# Fitting a nanobody to a bacterial zinc-binding protein

A surface that mixes charged and nonpolar groups poses a chemical problem: a binder must cover the greasy patches while replacing the water it strips from polar atoms. The site on this bacterial zinc-binding protein was such a surface, with an acidic loop, a neighboring strand and a leucine-rich stretch near the C terminus.

Target sequence: MPDEKNACACNGGVTLIFPCSGAADVGEISDRAARVMAARGQGKMFCLAGIGGNISGMIASARGADQVLVIDGCGVDCAKKTMEERGIDDYIHLRVTDLGMEKSKSPATQERIDSVAQKGKELLSN

Starting nanobody: QVQLVETGGGLVQPGGSLRLSCTASGFTSSSKYRTWYRQAPGKQRELVAVITGSKRITNYTDSVRGRFTISRDNTKNMVYLQMNSLKPEDTAVYYCNVGNDYSWGQGTQVTVSS

Folding the sequences together gives this model.
């Protein structure tokens, strides 16, 4: 049985964030938004490559988390598909391009990064 | 493929209540999260509410928090949105989704008007 030595300070559970971190501008935005969220204590950025690589400890962490946020840059949905290939489908999905950004036309400005991080925060319960 | 049918919309006065229902058919997992979105004329579709699969954690956009409640019945493969204290700004077509597969149903119109 899991043993909780003390309650989390926020009464929240574990929140993991998996950005696609793709090469395009919207993929860069996904990556940097996840890092902004992690720096703000809104979740822990986790390694999508570990899921794709079938690393059992990382897959177990994703399944055991209370909330999982998956951020894709565009509709190719690389992060979404990576999670589902490993049988992880209980996550919240955010596409950067669904927020009015367009691949190859949305350089990763701080304003865009922060807007995606803010949307991510709004989707998560803490 | 997943097919989504939203029902329960209608015309109500400000302060009124409606309960929306969403049936999903096709190949769906009870572990997938469910969502409600809405789209007002001339605006982008926006997220309203989320309920996760096995842990049943809920979240809401700020404008509906405390007034709307999302729930699910996995045995009937249904998700619901209880909308209380409705305001004119809640007027929109409401859509449900399963795991953000980005297949959309027809939606159900909610109109809040005196």
């Amino acid at each position: 049985m899991p043993d909780e030595k003390n309650a989390c300070a926020c009464n929240g559970g574990v929140t993991l964030i998996f950005p696609c971190s793709g090469a395009a501008d919207v993929g860069e935005i996904s990556d940097r938004a996840a890092r902004v969220m992690a720096a703000r204590g809104q979740g822990k950025m986790f390694c999508l490559a570990g899921i794709g690589g079938n690393i059992s400890g990382m897959i177990a962490s994703a399944r055991g988390a209370d909330q999982v946020l998956v951020i894709d840059g565009c509709g190719v949905d690389c992060a979404k598909k990576t999670m589902e290939e490993r049988g992880i489908d209980d996550y919240i999905h955010l596409r950067v391009t669904d927020l009015g950004m367009e691949k190859s036309k949305s350089p990763a400005t701080q304003e865009r990064i922060d807007s995606v991080a803010q949307k991510g925060k709004e989707l998560l319960s803490n | 493929q997943v097919q989504l049918v939203e029902t329960g919309g209608g015309l109500v006065q400000p302060g009124g209540s409606l309960r929306l229902s969403c049936t999903a058919s096709g190949f769906t997992s009870s572990s997938k999260y469910r969502t409600w979105y809405r789209q007002a004329p001339g605006k982008q579709r926006e997220l309203v509410a989320v309920i996760t699969g096995s842990k049943r954690i809920t979240n809401y956009t700020d404008s509906v928090r405390g007034r709307f409640t999302i729930s699910r019945d996995n045995t009937k493969n249904m998700v619901y949105l209880q909308m209380n204290s409705l305001k004119p700004e809640d007027t929109a077509v409401y859509y449900c989704n399963v795991g953000n597969d980005y297949s959309w149903g027809q939606g159900t119109q909610v109109t809040v008007s005196s």

All structures and outcomes here were computed predictions, not measurements. Residues are numbered sequentially along each chain, without an antibody numbering scheme. Every change was made in the nanobody, and each mutant was compared with the working design, the best found up to that point.

## The acidic loop and the adjoining strand

The first mutant combined Tyr33 to Phe in CDR1 with Tyr102 to Arg in CDR3, and its predicted effect was negative. Tyr33 had rested on the target's Tyr91 and Ile92 and hydrogen-bonded to the His93 backbone, while Tyr102 had lain against the target's Arg95. Phe lacks the hydroxyl for that bond, and Arg might repel Arg95, but the mutant had no reliable placement in which to check either idea.

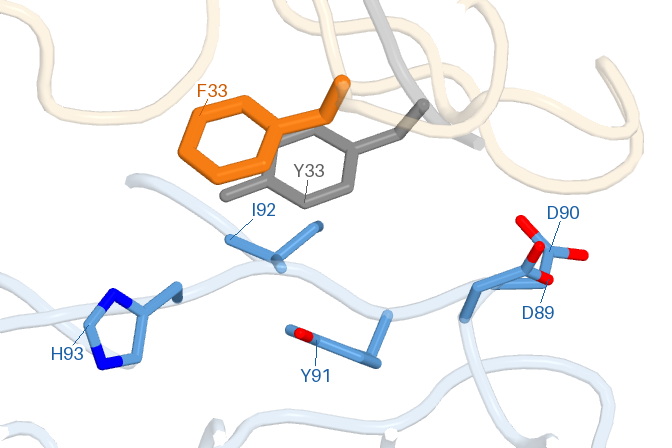
Tyr33 to Phe near the target's Tyr91, Ile92 and His93, with the old side chain gray, the new one orange and target residues blue. These views use one predicted model apiece and draw its polar contacts as dashes; the description keeps to bonds found in a majority of the models.

Thr52 to Lys with Ser54 to His, both in CDR2, gave a poorer predicted binder. Thr52 had only grazed the target's Asp90, whereas Ser54 had hydrogen-bonded to it through both backbone and side chain. No convincing complex emerged, so placing Lys near an acid was not enough in this pairing.

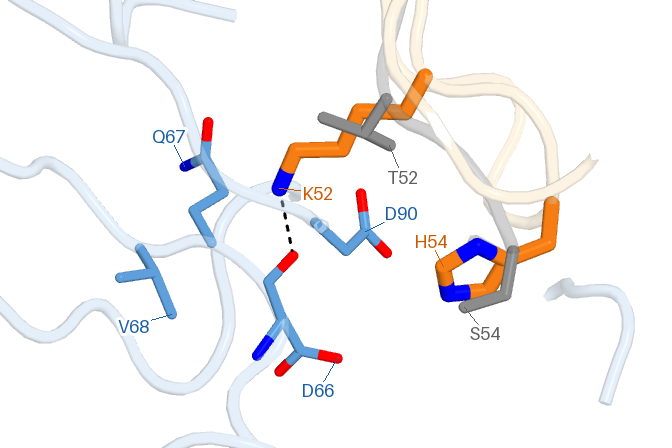
Thr52 to Lys and Ser54 to His near the target's Asp66, Gln67 and Asp90.

A mutant carrying Ser31 to Val and Tyr102 to Arg underperformed in silico. Val could not reproduce the hydrogen bond from CDR1's Ser31 to the target's Asp89, and the binding geometry became uncertain. Arg102 again fell under suspicion, although it was never tested alone.

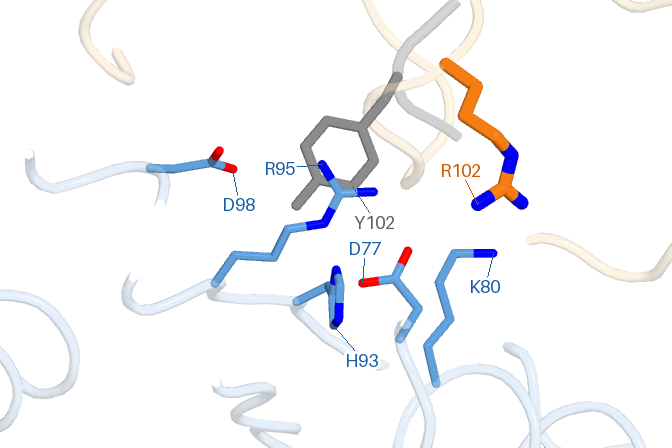
Tyr102 to Arg, laid onto the earlier pose, near the target's His93, Arg95 and Asp98.

Lys32 to Gln, Val50 to Pro, Gly53 to Glu and Asn59 to Gln were together predicted to be deleterious. The original residues had touched the target's Asp89, Ile92, Asp90 and Glu122–Ser125, respectively. Removing a positive charge and adding a negative one beside the aspartates may have hurt, as may proline's backbone restrictions. The mutant's position on the target remained unresolved.

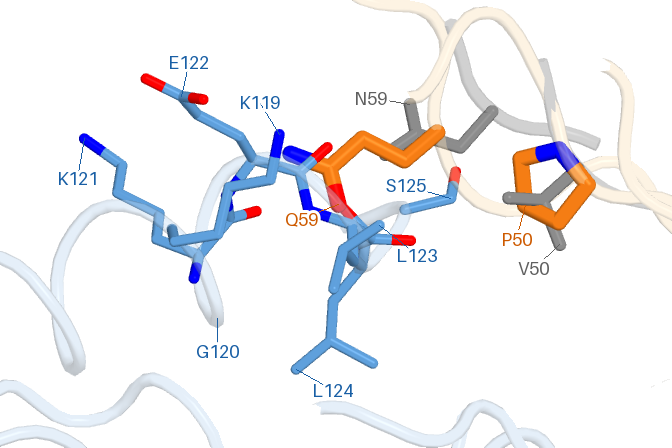
Asn59 to Gln and Val50 to Pro, laid onto the earlier pose, with the target's Glu122 through Ser125.

The predicted effect was negative for Tyr33 to Asp, Gly53 to Ser, Asn100 to Leu and Tyr102 to Phe in combination. Like Tyr33, CDR3's Asn100 had hydrogen-bonded to the target's His93 backbone. Leu cannot offer that side-chain bond, and Asp33 would put a charge by the target's nonpolar Ile92. Without a dependable model of the complex, these remained guesses.

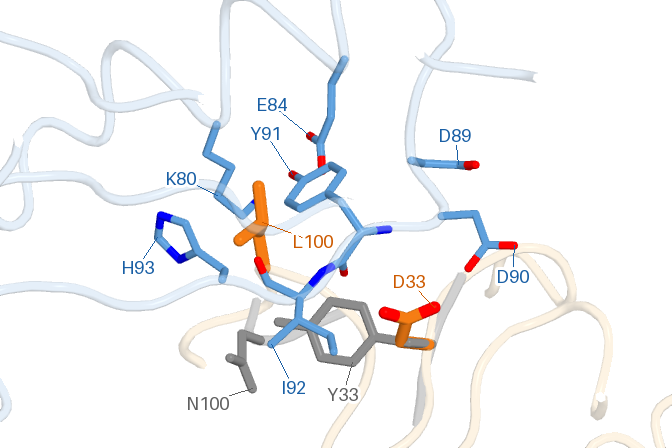
Tyr33 to Asp and Asn100 to Leu, laid onto the earlier pose, near the target's Tyr91, Ile92 and His93.

Tyr33 to Met with Ser54 to Arg produced a far better predicted binder, which became the working design. Met33 still covered the target's Tyr91 and Ile92 but gave up the His93 bond, and Arg54 kept only the backbone bond to the target's Asp90.

The new contacts lay elsewhere: the binder's Lys55 formed a salt bridge with the target's Asp66, Asn59 bonded to the target's Gln67, and Tyr60 paired backbones with the target's Ser125. Ser31 and Asn59 also lost some earlier hydrogen bonds. Extra positive charge may have suited the acidic surroundings, but neither change could be credited separately.

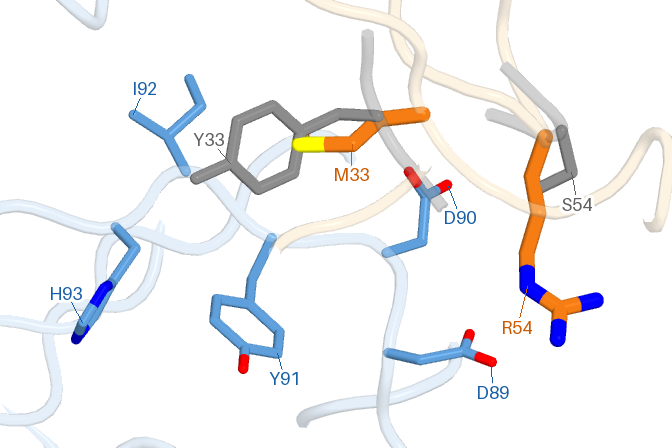
Tyr33 to Met and Ser54 to Arg beside the target's Asp89 through His93.

## The nonpolar patch and the polar rim

Val50 to Leu, Ile57 to Gln and Asn59 to Val in CDR2, joined by Gly99 to Asn in CDR3, outperformed the working design in silico and replaced it. The nanobody shifted on the target. Leu50 stayed on the target's Ile92, Gln57 kept contact with Gln67 but left Asp66, and Val59 lay against the target's Leu123 and Asn126, without Asn59's hydrogen bonds.

Gly99 had made no lasting contact, but Asn99 hydrogen-bonded to the target's Glu84 and Tyr91 and, through its backbone, to Lys80. This new polar anchor was a plausible contributor, though its effect was not isolated.

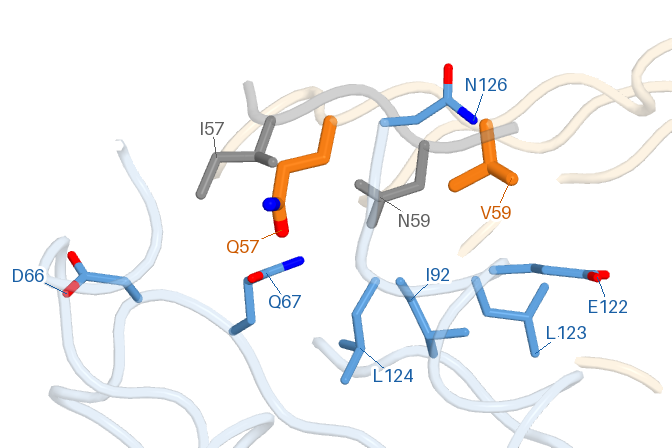
Asn59 to Val and Ile57 to Gln near the target's Asp66, Gln67, Leu123 and Asn126.

Asp101 to Ser, in CDR3, was predicted to be neutral and was not carried forward. Asp101 had formed a salt bridge with the target's Lys80, which Ser hardly reached. The bridge seemed dispensable, perhaps because water competes well for such charges.

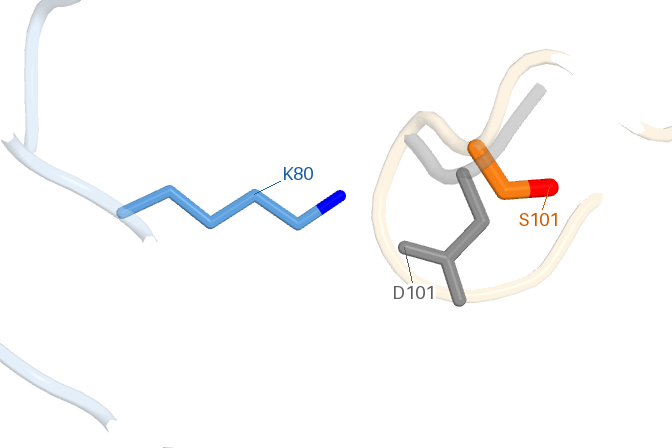
Asp101 to Ser beside the target's Lys80.

Pairing Leu50 to Gln with Asp101 to Asn had a strongly negative predicted effect. Gln50 traded packing on the target's Ile92 for a hydrogen bond to the His93 backbone, Asn101 made a hydrogen bond to Lys80 in place of the salt bridge, and the nanobody moved. Since Ser101 had been tolerated, the likelier cause was the loss of nonpolar cover at position 50.

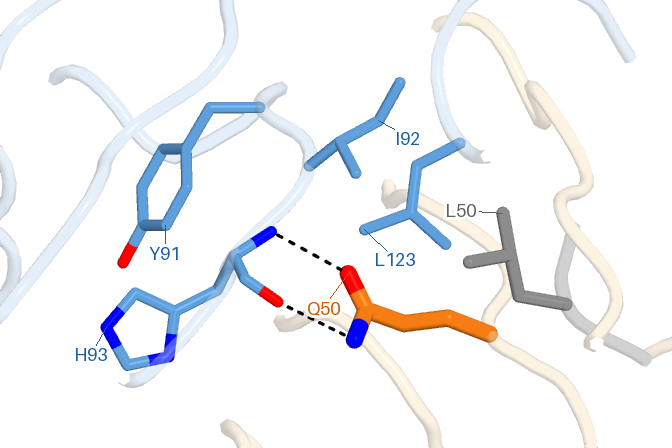
Leu50 to Gln among the target's Tyr91, Ile92, His93 and Leu123.

## The aspartate pair

With Ser31 to Arg, the nanobody was a poorer predicted binder. Arg kept Ser's contacts with the target's Asp89 and Asp90 and added a salt bridge to Asp89, but the binder's Asn99 lost its backbone bond to the target's Lys80. A larger residue here may have disturbed the fit elsewhere, outweighing the new charge pair.

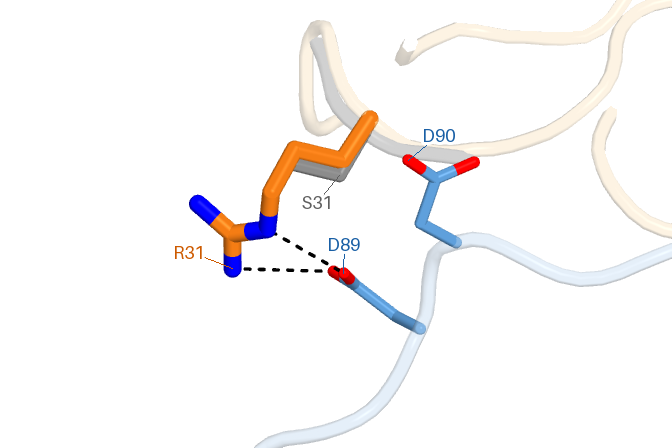
Ser31 to Arg beside the target's Asp89 and Asp90.

Gly53 to Ala underperformed in silico. Gly53 had by now been only marginally in contact with the target's Asp90, whereas Ala made a backbone hydrogen bond to it. The binder's Lys55 also engaged Asp90, and Lys32 bridged to the target's Glu84, but Ser29, Ser31 and Lys32 lost contacts with the aspartate pair. The added methyl group apparently favored CDR2's grip at CDR1's expense.

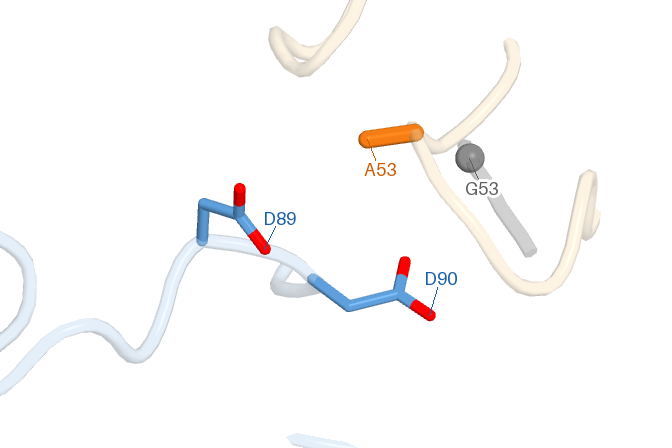
Gly53 to Ala beside the target's Asp89 and Asp90.

## The strand and the C-terminal leucines

Met33 to Tyr was predicted to be beneficial, and this mutant became the working design. Met had touched the target's Ile92 and His93; Tyr also covered Tyr91 and regained the His93 backbone bond. The binder's Leu50 now reached the target's Leu123, and Val59 reached Leu124 and Ser125, although Arg54 and Asn100 lost bonds to the target and Gln57 lost its packing.

A broad ring with a polar tip seemed well matched to this strand. The result also suggested that Arg54 had driven the earlier gain, although the surrounding residues had changed since.

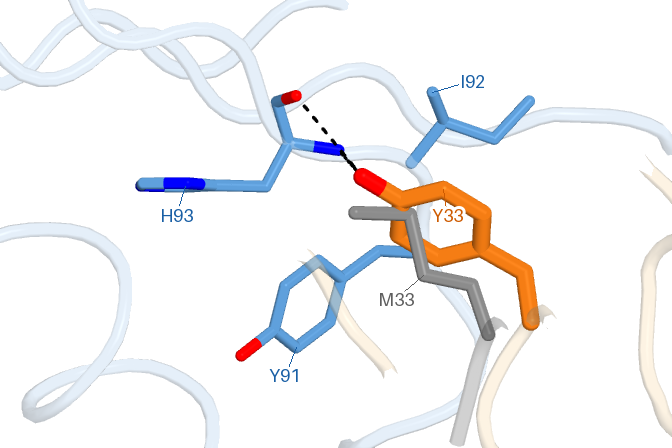
Met33 to Tyr against the target's Tyr91, Ile92 and His93.

Val59 to Pro gave a much poorer predicted binder, with no clear docking arrangement. Val had lain along the target's Leu123, Leu124 and Ser125. Proline is also nonpolar, but it lacks a backbone NH and may have distorted this end of CDR2.

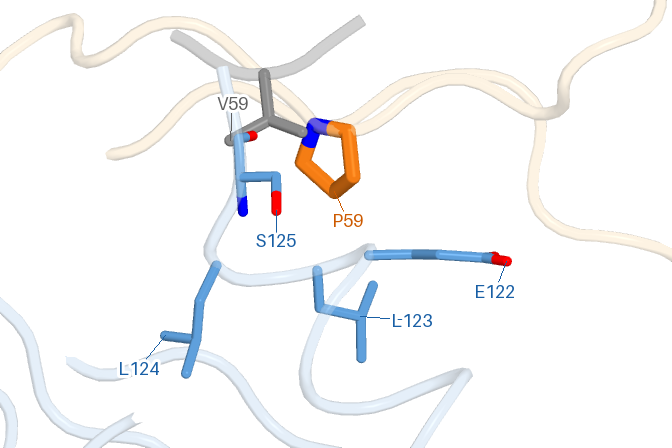
Val59 to Pro near the target's Glu122 through Ser125.

The predicted effect of Asn100 to Ser was sharply negative. Both residues touched the target's His93 and made a backbone bond to Arg95, but the shorter Ser bonded to the backbone of His93, where Asn had reached its side chain. The binder's Leu50 lost the target's Leu123, and Asp101 lost its bridge to Lys80. Asn's reach may have mattered, though these modest differences did not fully explain so large a drop.

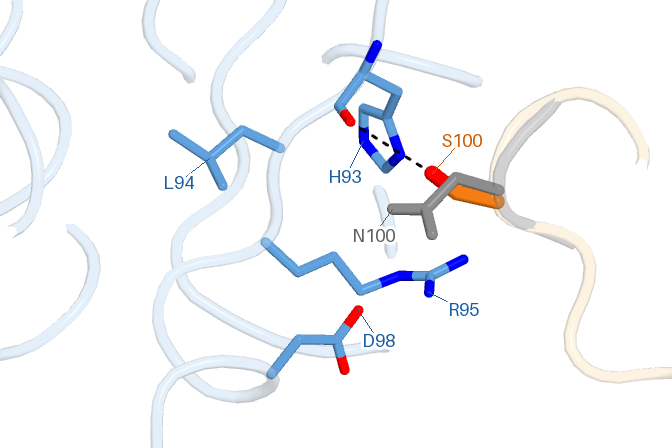
Asn100 to Ser beside the target's His93, Leu94 and Arg95.

Together, Tyr33 to Phe, Leu50 to Trp, Val59 to Thr and Asn99 to Lys were predicted to be highly deleterious. Phe removed the hydroxyl that bonded to the target's His93, Trp added bulk at Ile92 and Leu123, Thr brought polarity to the leucines, and Lys replaced the amide serving Glu84 and Tyr91. No trustworthy complex was obtained, and the loss could not be assigned to one change.

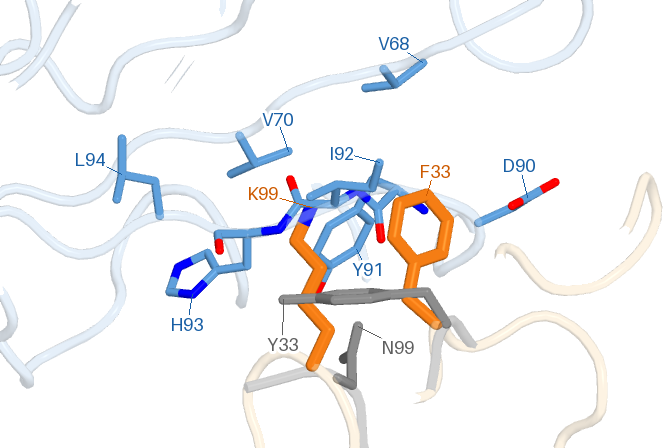
Asn99 to Lys and Tyr33 to Phe, laid onto the earlier pose, with the target's Asp90 through Leu94.

The combination of Ser31 to Ala, Tyr33 to Val, Leu50 to Ser and Arg54 to Phe underperformed badly in silico and found no well-defined binding mode. Ser31 had rested on the target's Asp90, which Arg54 only skimmed. Shrinking both Tyr33 and Leu50 probably uncovered the target's Ile92, though the lost positive charge could also have contributed.

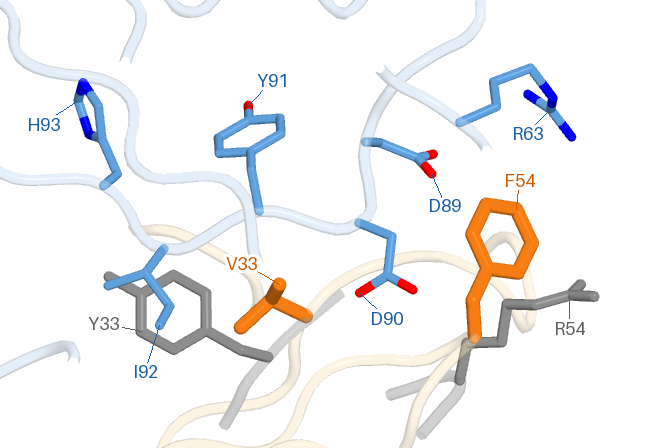
Tyr33 to Val and Arg54 to Phe near the target's Asp90, Tyr91, Ile92 and His93.

## What the site asks of a binder

The best design overall was the one obtained with Met33 to Tyr. It had a confidently modelled interface and was a far better predicted binder than the start, from which it differed by Val50 to Leu, Ser54 to Arg, Ile57 to Gln, Asn59 to Val and Gly99 to Asn.

Final nanobody: QVQLVETGGGLVQPGGSLRLSCTASGFTSSSKYRTWYRQAPGKQRELVALITGRKRQTVYTDSVRGRFTISRDNTKNMVYLQMNSLKPEDTAVYYCNVNNDYSWGQGTQVTVSS

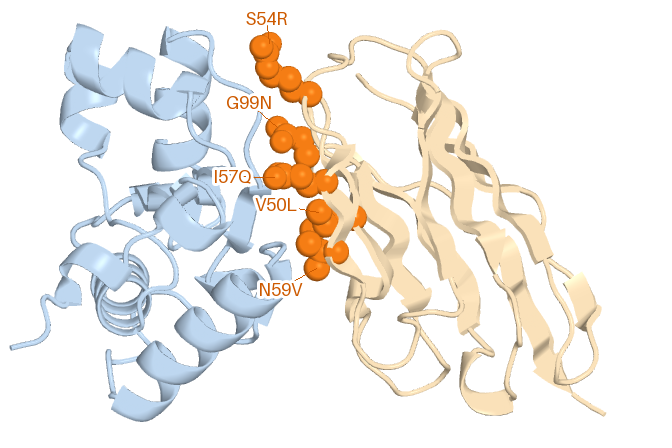
The final complex, with the target pale blue, the binder pale orange and side chains that differ from the start as orange spheres.

The predictions favored Tyr at binder position 33, spanning the target's Tyr91–His93 and bonding to its backbone, with medium-sized nonpolar residues at 50 and 59 covering the target's Ile92 and Leu123–Ser125. In CDR3 they favored Asn100 at the target's His93 and Arg95. The favored design also placed Asn99 by the target's Lys80, Glu84 and Tyr91, Tyr102 on Arg95, and Lys55 against Asp66. Arg54 belonged to the favored combination despite little direct contact.

Near the target's aspartate pair, the predictions preferred small residues, Ser31 and Gly53. They argued against proline at 59, Ser at 100 and, less directly, a polar residue at 50 or Arg at 102. Salt bridges alone were a poor guide: the predictions favored preserving the packing and hydrogen bonds along the target's strand over adding charge pairs at its rim.